The target is a metallophosphoesterase from Acidobacteriota, possibly just one domain of it: MKQNVLTRLRNRRTHRPLLRQQLRALVTTAAIEAHHFEVTRFPIRLSKLPRAFDGLKLAQLSDIHHSPFLSEAEILQAVHYTNALQPDLIALTGDYISHSPEYIPGVTRALGELRAPLGVFAILGNHDHWTDGERMAAALRDAGITVLINEHVTVHHQDAHIKLLGIDDMVVKRDDLAAALVGTTEDETRILLSHNPAIIREAARAKIDLVLSGHTHGGQINWRLLTGRPERRRWLQRRSRRLLRGYAAVDDTQIYVNRGLGTVVVPLRYGCSPEITLMELQAT

The starting design is a 63-residue minibinder: MEFDDDDDDDEEELEEFFKRDEIKFKFEKLMEKLYKEWKKNNGNKESLIELMELMLLFEYENF

Predicted structure:
């Protein structure tokens, strides 16, 4: 596959000189955008949120993919920016590394500098499991981060609480929402961390209030913006595009799909900047 | 923003996500290996641009 893939790509490029010219023109702009992260700030209204949590700031980082394409120093810069937003709670929604355990120490060193009074909470993504999920989880825990694997914690603030649930990754078929729900009730505010946004309908049936996900990288390259052509890939068709990035809702369950900080497949982003998210929780 | 009510596509979409992620993972490993070799061999700007073009072409064809 390795050498054969390159030969096939080079051959296809030979037959598409105009596409090649477009791709070459894109490379510099897209390489710059891939390292120019955006802070996205918005409120999230949660009907069951206790008054004590009104105005509470929840930050999300996702899909860091520490690799040759996103250095420890760049991750630490994102961590310092996140801390400067003074979040009360931080959610890390998986894929801290791409495919080599050599990047585990660097990413956990950087993430260990995250600060939030109510805690820093993490789930694992598919790339973490494809590399070394046990070592990734252990390294996060050693850095003072709470790793949730098909379970929940109670987050206390003043005389109230919310439930923060984390499920394992759906791509590797380790997810178990039922297990995470044990000991929670529907009248509590329940926030679910799920690397894969495909959990949204199951979460809605379980009456989860808010889902935080990543996985998609927001698509990384906005091909529709670049080419003006409709999406060919089935999983990015109309329904899948609603799970591609940003805010959505199914019934009373809200979801936010973070665009991620890093890159996969190509170290480029176009019309899809890397994202640090700060959500302000609002009671009704 | 509301999702479509058609639940039949959820299982198919999940299977497509699994398949695409695995293929992409293998390609990612190859590209990282080639980038490391480019860097170790004092690669020039033109060969890096070519590597990035090939990566973009792969994504485009799986778009």
């Amino acid at each position: 596959m390795k050498q054969n893939v390159l030969t096939r790509l080079r051959n296809r490029r030979t037959h598409r000189p105009l596409l090649r010219q477009q791709l070459r023109a894109l490379v510099t702009t897209a390489a710059i955008e891939a390292h120019h992260f955006e802070v996205t700030r918005f409120p999230i209204r949660l009907s069951k949120l206790p008054r004590a949590f009104d105005g509470l700031k929840l930050a999300q980082l996702s899909d860091i993919h520490h690799s040759p394409f996103l250095s420890e120093a760049e991750i630490l810069q994102a961590v310092h920016y996140t801390n400067a937003l003074q979040p009360d709670l931080i959610a890390l929604t998986g894929d801290y590394i791409s495919h080599s355990p050599e990047y585990i120490p660097g990413v956990t060193r950087a993430l260990g500098e995250l600060r939030a009074p109510l805690g820093v909470f993490a789930i694992l993504g598919n790339h973490d499991h494809w590399t070394d999920g046990e070592r990734m989880a252990a390294a996060l825990r050693d850095a003072g981060i709470t790793v949730l694997i098909n379970e929940h914690v109670t987050v206390h603030h003043q005389d109230a609480h919310i439930k923060l649930l984390g499920i394992d990754d759906m791509v590797v078929k380790r997810d178990d929402l039922a297990a995470a729900l044990v000991g929670t009730t529907e009248d509590e505010t329940r926030i679910l961390l799920s690397h894969n946004p495909a959990i949204i309908r199951e979460a809605a049936r379980a009456k989860i209030d808010l889902v935080l996900s990543g996985h998609t990288h927001g698509g990384q390259i906005n091909w529709r913006l670049l080419t003006g052509r409709p999406e060919r890939r089935r999983w990015l068709q109309r329904r899948s595009r609603r799970l591609l990035r940003g805010y959505a809702a199914v019934d009373d369950t809200q979801i936010y799909v973070n665009r991620g900080l890093g890159t996969v497949v190509v170290p480029l982003r176009y019309g899809c900047s890397p994202e640090i998210t700060l959500m302000e929780l609002q009671a009704t | 923003m509301e999702f479509d009510d058609d639940d039949d596509d959820d299982e198919e979409e999940l299977e497509e996500f699994f398949k695409r992620d695995e293929i992409k993972f293998k390609f990612e490993k190859l590209m990282e290996k080639l980038y490391k070799e480019w860097k170790k061999n004092n690669g020039n700007k033109e060969s890096l641009i070519e590597l990035m073009e090939l990566m973009l072409l792969f994504e485009y064809e799986n778009f």

The binder lays two helices across a site that includes the target's His99, Trp130, Trp223 and the loop from Val264 to Leu268, flanked by arginines. Structures and binding outcomes here are all computed, and none is measured. Each mutant is made from the best design so far, the incumbent, and compared with it. Mutated residues belong to the binder, and the partners they contact belong to the target.

## Mutant 1

Is a colleague right that aspartate in place of Glu13, leucine in place of Phe27 and isoleucine in place of Glu53 weaken binding? No, predicted binding is far stronger, making this the incumbent. Position 53 trades salt bridges with three arginines for packing against Leu23, Arg24 and Val27, a patch that may prefer a hydrophobic partner. Asp13 pairs with Arg238, while the binder's Leu27 only grazes Val265. No single mutation can claim the gain.

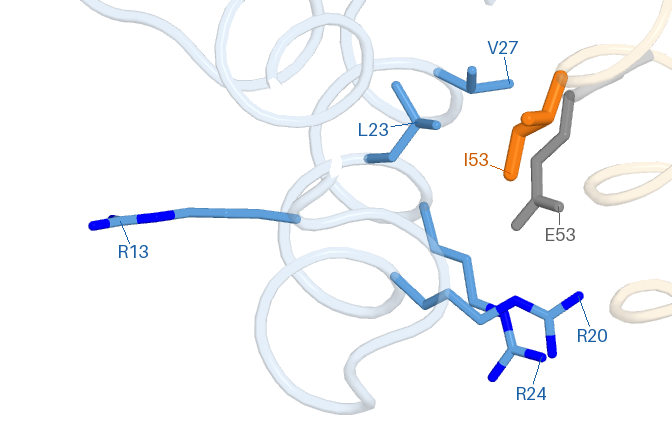
Isoleucine in place of Glu53 near Arg20, Leu23, Arg24 and Val27, with the old side chain gray, the new orange and target residues blue. Throughout, dashed lines are the polar contacts of just the one model drawn; the text goes by what most predictions agree on, which may be fewer bonds.

## Mutant 2

Are lysine in place of Leu27 and threonine in place of Glu59 likely to make the binder stickier? No, it is predicted to be less sticky. Thr59, in the second helix, gains packing on Val265, but Lys27 brings a charge near that same hydrophobic residue, which may be unfavourable.

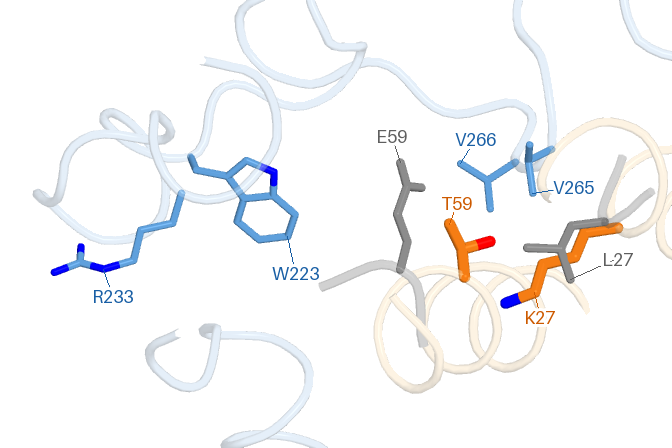
Lysine in place of Leu27 and threonine in place of Glu59, with Trp223, Val265 and Val266.

## Mutant 3

Do threonine in place of Asp9, serine in place of Arg20 and aspartate in place of Glu61 cost any binding? Yes, the predicted loss is large. Positions 9 and 61 give up salt bridges to Arg238 and Arg10, position 20 leaves Trp235, and the binder shifts. The shorter Asp61 keeps its charge but apparently lacks the reach.

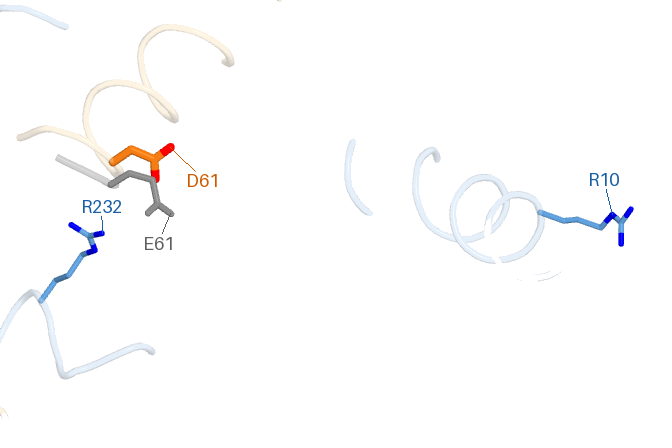
Aspartate in place of Glu61, with Arg10 and Arg232.

## Mutant 4

How is the favourability of binding affected by histidine in place of Glu2, valine in place of Ile49 and serine in place of Glu61? It is predicted to fall. Position 2 had little contact to lose, and Val49 still meets Arg24 and Val27. Ser61 cannot keep the salt bridge to Arg10, a plausible cause.

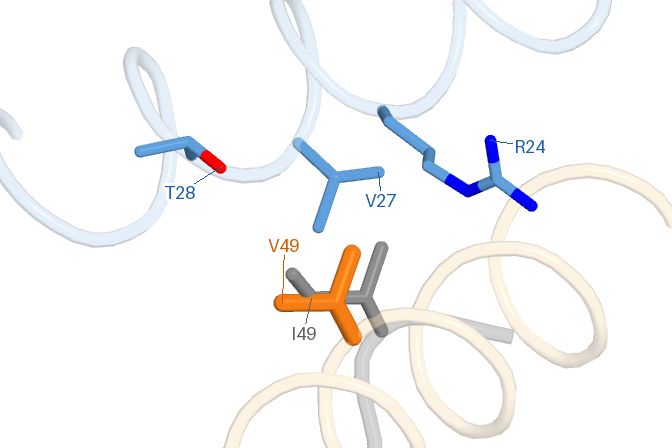
Valine in place of Ile49, with Arg24, Val27 and Thr28.

## Mutant 5

Is it true that alanine in place of Asp9, leucine in place of Phe25 and tryptophan in place of Phe63 weaken binding? Yes, according to the prediction. The terminal Trp63 gains contacts with Trp223, Glu231 and Arg232. However, Ala9 drops the Arg238 salt bridge, and Leu25 reaches only His99, where the larger ring also met His127 and Trp130.

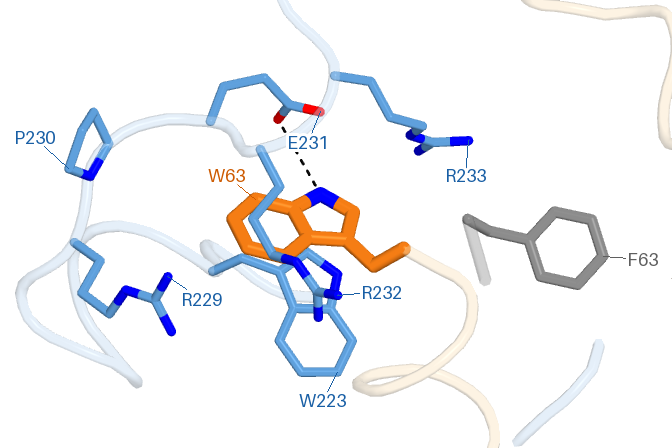
Tryptophan in place of Phe63, with Trp223, Glu231 and Arg232.

## Mutant 6

Should methionine in place of Lys29, arginine in place of Leu56 and aspartate in place of Phe63 make the binder stickier? No, predicted binding is far weaker, and no reliable bound arrangement emerges. Leu56 had nestled among Ile221, Trp223 and Leu268, so a charge in that hydrophobic pocket is the leading suspect.

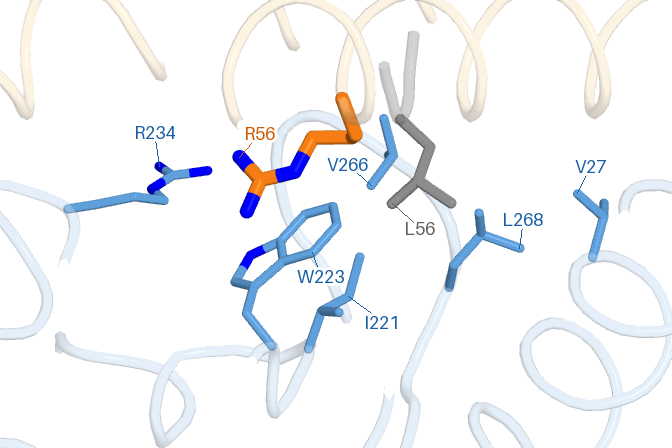
Arginine in place of Leu56, with Ile221, Trp223 and Leu268.

## Mutant 7

Is there a price for methionine in place of Glu28 and glutamine in place of Lys36? No, predicted binding holds about level, and the incumbent stays. Met28 loses a hydrogen bond to Ser98 but still packs against it, His99, Val264 and Val265, suggesting that the acid is dispensable. Position 36 is marginal before and after.

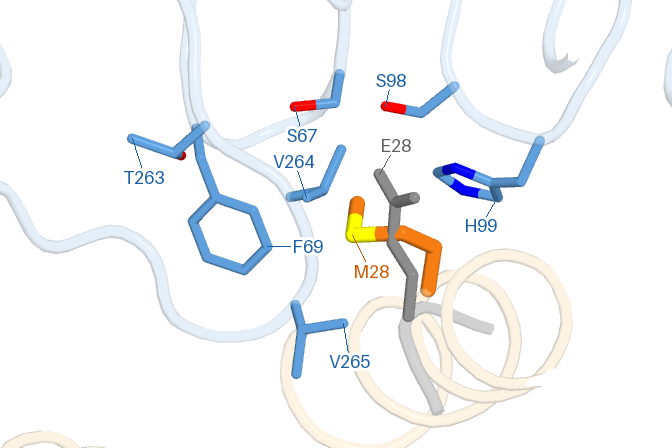
Methionine in place of Glu28, with Ser98, His99, Val264 and Val265.

## Mutant 8

What happens to binding with glutamine in place of Leu14, aspartate in place of Glu15 and serine in place of Asp21? It becomes less favourable in the prediction. All three sit in the first helix, and each surrenders something: packing on Ala198, a salt bridge to Lys173 and a hydrogen bond to His215, respectively. Ser21's new contact with Trp130 seems too little compensation.

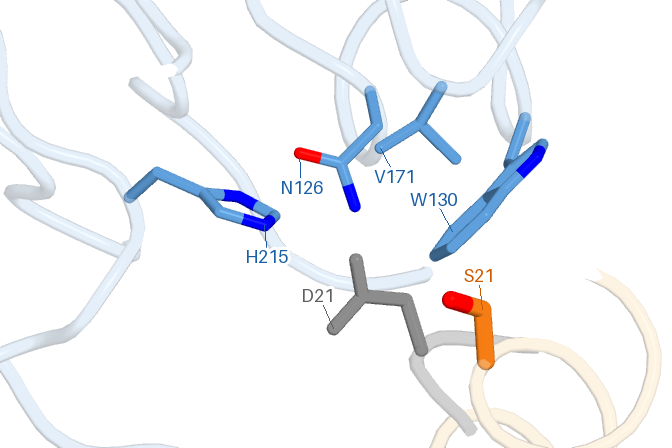
Serine in place of Asp21, with Trp130, Val171 and His215.

## Mutant 9

Would a colleague be right to expect poorer binding from isoleucine in place of Glu22, phenylalanine in place of Tyr60 and methionine in place of Phe63? Yes, it is predicted to be poorer. Position 22 stays against Trp130, and Met63 finds Trp223. Phe60 keeps most of the tyrosine's packing but loses Arg232, including a backbone hydrogen bond. These contacts leave the cause unclear.

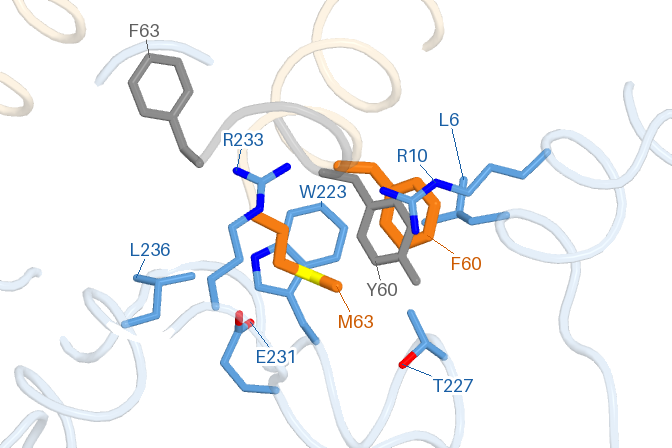
Phenylalanine in place of Tyr60 and methionine in place of Phe63, with Arg10, Trp223 and Thr227.

## Mutant 10

Will leucine in place of Phe3 and tryptophan in place of Phe25 make the binder stickier? No, less sticky is the prediction. Leu3 adds packing on Val250 and a backbone hydrogen bond to Ala249, while Trp25 keeps all three ring partners. The binder's Glu28 loses its bond to Ser98, perhaps through crowding, but the contacts offer no firm explanation.

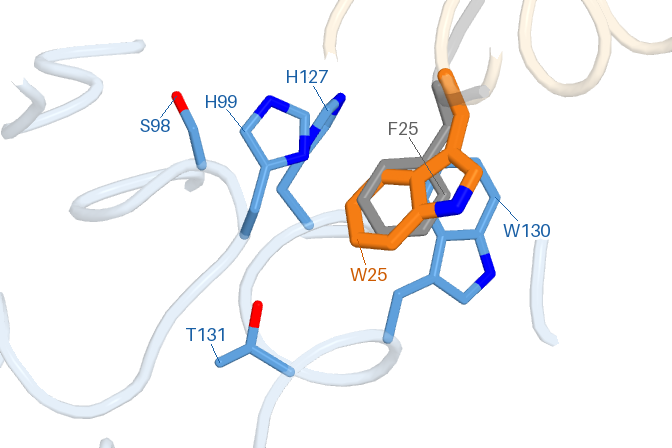
Tryptophan in place of Phe25, with Ser98, His99, His127 and Trp130.

## Mutant 11

Do isoleucine in place of Asp5 and tyrosine in place of Glu50 cost anything? Yes, predicted binding declines. Asp5 had paired with Arg201, and Glu50 with Arg20 and Arg24. The replacements hydrogen-bond to Arg201 and Arg20, and Ile5 packs on Val250, but these arginines seem to prefer charged partners.

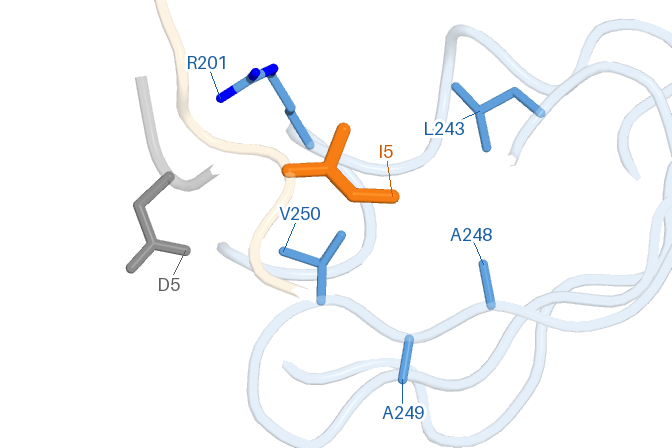
Isoleucine in place of Asp5, with Arg201 and Val250 and the old binder laid onto the new pose.

## Mutant 12

How does binding respond to methionine in place of Phe18 and tyrosine in place of Leu56? Its predicted favourability drops sharply, and the binder cannot be placed with confidence. Phe18 had covered Met170 and Val171. Tyrosine may be too bulky or polar for the pocket holding Leu56, though neither mutation is tested alone.

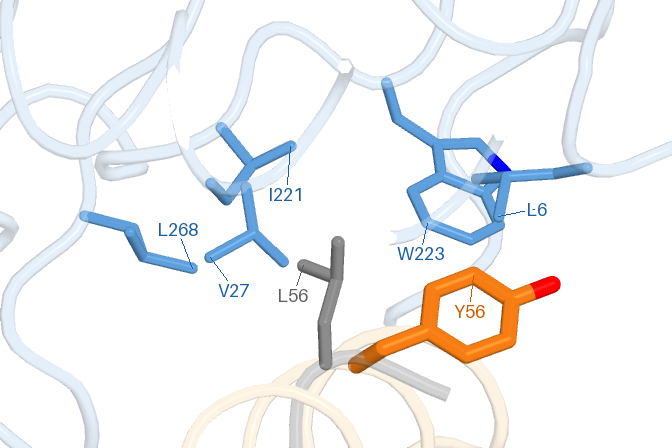
Tyrosine in place of Leu56, with Ile221, Trp223 and Leu268.

## Mutant 13

Is it true that glutamate in place of Phe17 and methionine in place of Ile49 weaken binding? No, predicted binding is stronger, and this becomes the incumbent. Position 17 leaves Trp235 to pack on Leu236 and hydrogen-bond to Ser240, in an arginine-rich stretch that may welcome an acid. The flexible Met49 keeps Arg24 and Val27. Either mutation could be responsible.

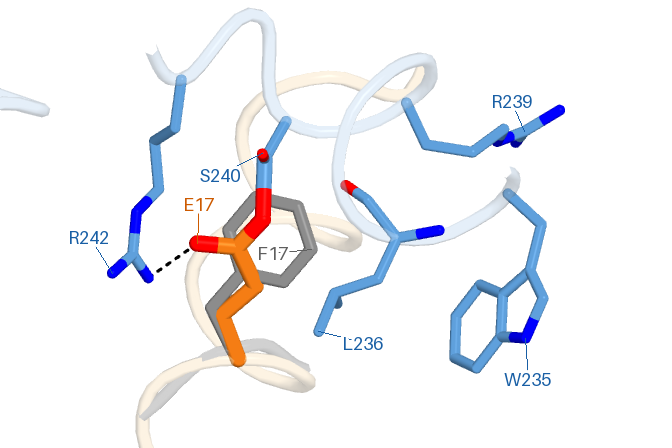
Glutamate in place of Phe17, with Trp235, Leu236 and Ser240.

## Mutant 14

Are leucine in place of Phe18 and serine in place of Leu57 likely to add stickiness? No, they are predicted to reduce it. Leu18 holds Val171 but loses Met170, and Ser57 lets go of Leu9. Both changes shrink hydrophobic contact, which probably outweighs new hydrogen bonds from the binder's Glu17.

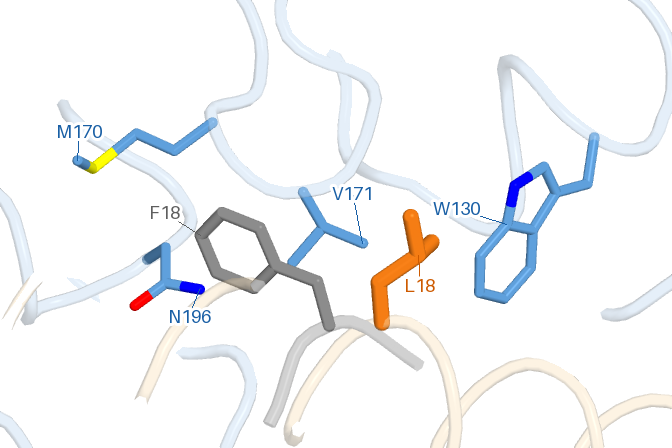
Leucine in place of Phe18, with Met170 and Val171.

## Mutant 15

Do threonine in place of Glu28 and tyrosine in place of Glu59 cost any binding? No, predicted binding improves, giving a new incumbent. Thr28 packs less but keeps a hydrogen bond to the backbone of Val265. Where Glu59 met only Val266, Tyr59 packs against Ile221, Trp223 and Val265 and hydrogen-bonds to the backbone of Gly219. A ring with a polar tip plausibly suits this recess, though the two mutations share the credit.

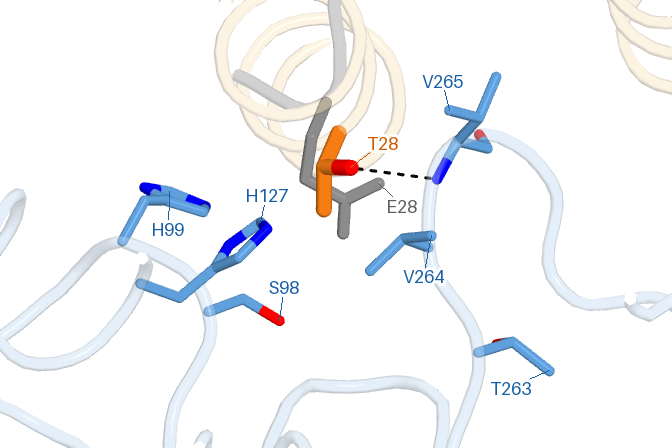
Threonine in place of Glu28, with Ser98, Val264 and Val265.

## Mutant 16

How do leucine in place of Met1 and phenylalanine in place of Leu57 affect the favourability of binding? It is predicted to be about unchanged, so the incumbent stays. Leu1 gains Leu243, and position 57 exchanges Leu9 for Leu6, Arg10 and Leu23. Losing the hydrogen bond from the binder's Tyr59 and the salt bridge from its Asp7 may offset that packing.

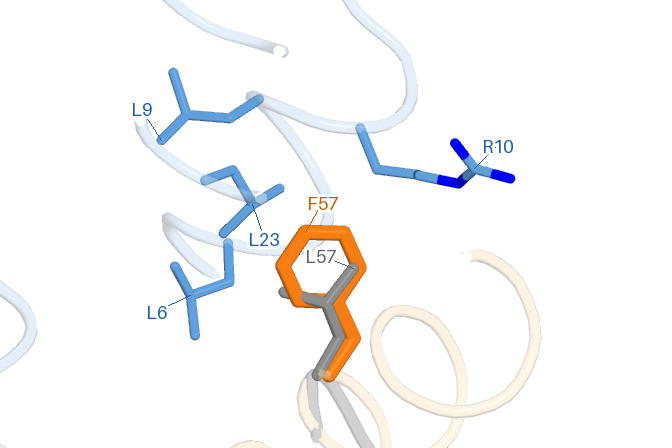
Phenylalanine in place of Leu57, with Leu6, Leu9, Arg10 and Leu23.

## Mutant 17

Is a colleague right that tyrosine in place of Phe25 and phenylalanine in place of Met52 weaken binding? No, predicted binding is comparable, and the incumbent stays. Tyr25 keeps its ring partners and adds a hydrogen bond to the backbone of Trp130, while Phe52 still meets Val27 and Pro267. Both sites seem to tolerate these similar side chains.

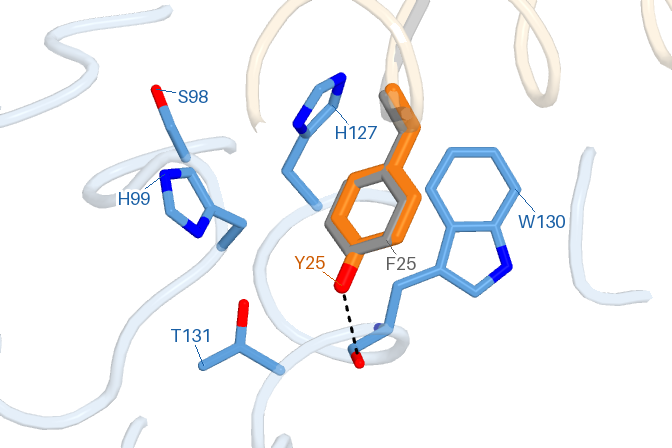
Tyrosine in place of Phe25, with His99, His127 and Trp130.

## What the target wants

The best design is mutant 15, which also carries the mutations of mutants 1 and 13 and is predicted to bind far better than the start: MEFDDDDDDDEEDLEEEFKRDEIKFKLTKLMEKLYKEWKKNNGNKESLMELMILMLLFYYENF

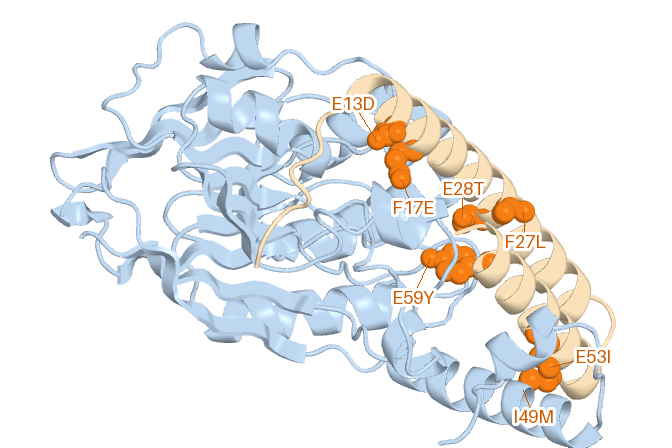
The final complex, with the target pale blue, the binder pale orange and side chains that differ from the start as orange spheres.

Since mutations always come in groups, each preference is an inference. In the binder's second helix, the predictions favour hydrophobic side chains: Met49 and Ile53 against the target's Arg24 and its neighbours, Leu56 in the pocket by Trp223 and Leu268, and leucine or phenylalanine at 57. Tyrosine at 59 offers both packing and a hydrogen bond.

In the first helix, they favour Phe18 on the target's Met170 and Val171, phenylalanine or tyrosine at 25 among His99, His127 and Trp130, and hydrogen bonds from Asp21 and Thr28. Around the edges, acids such as the binder's Asp5, Glu15 and Glu50 suit the target's arginines and lysine.

The predictions disfavour arginine or tyrosine at 56, leucine or tryptophan at 25, smaller side chains at 18 and 57, and removing or shortening the acids that reach those basic edges.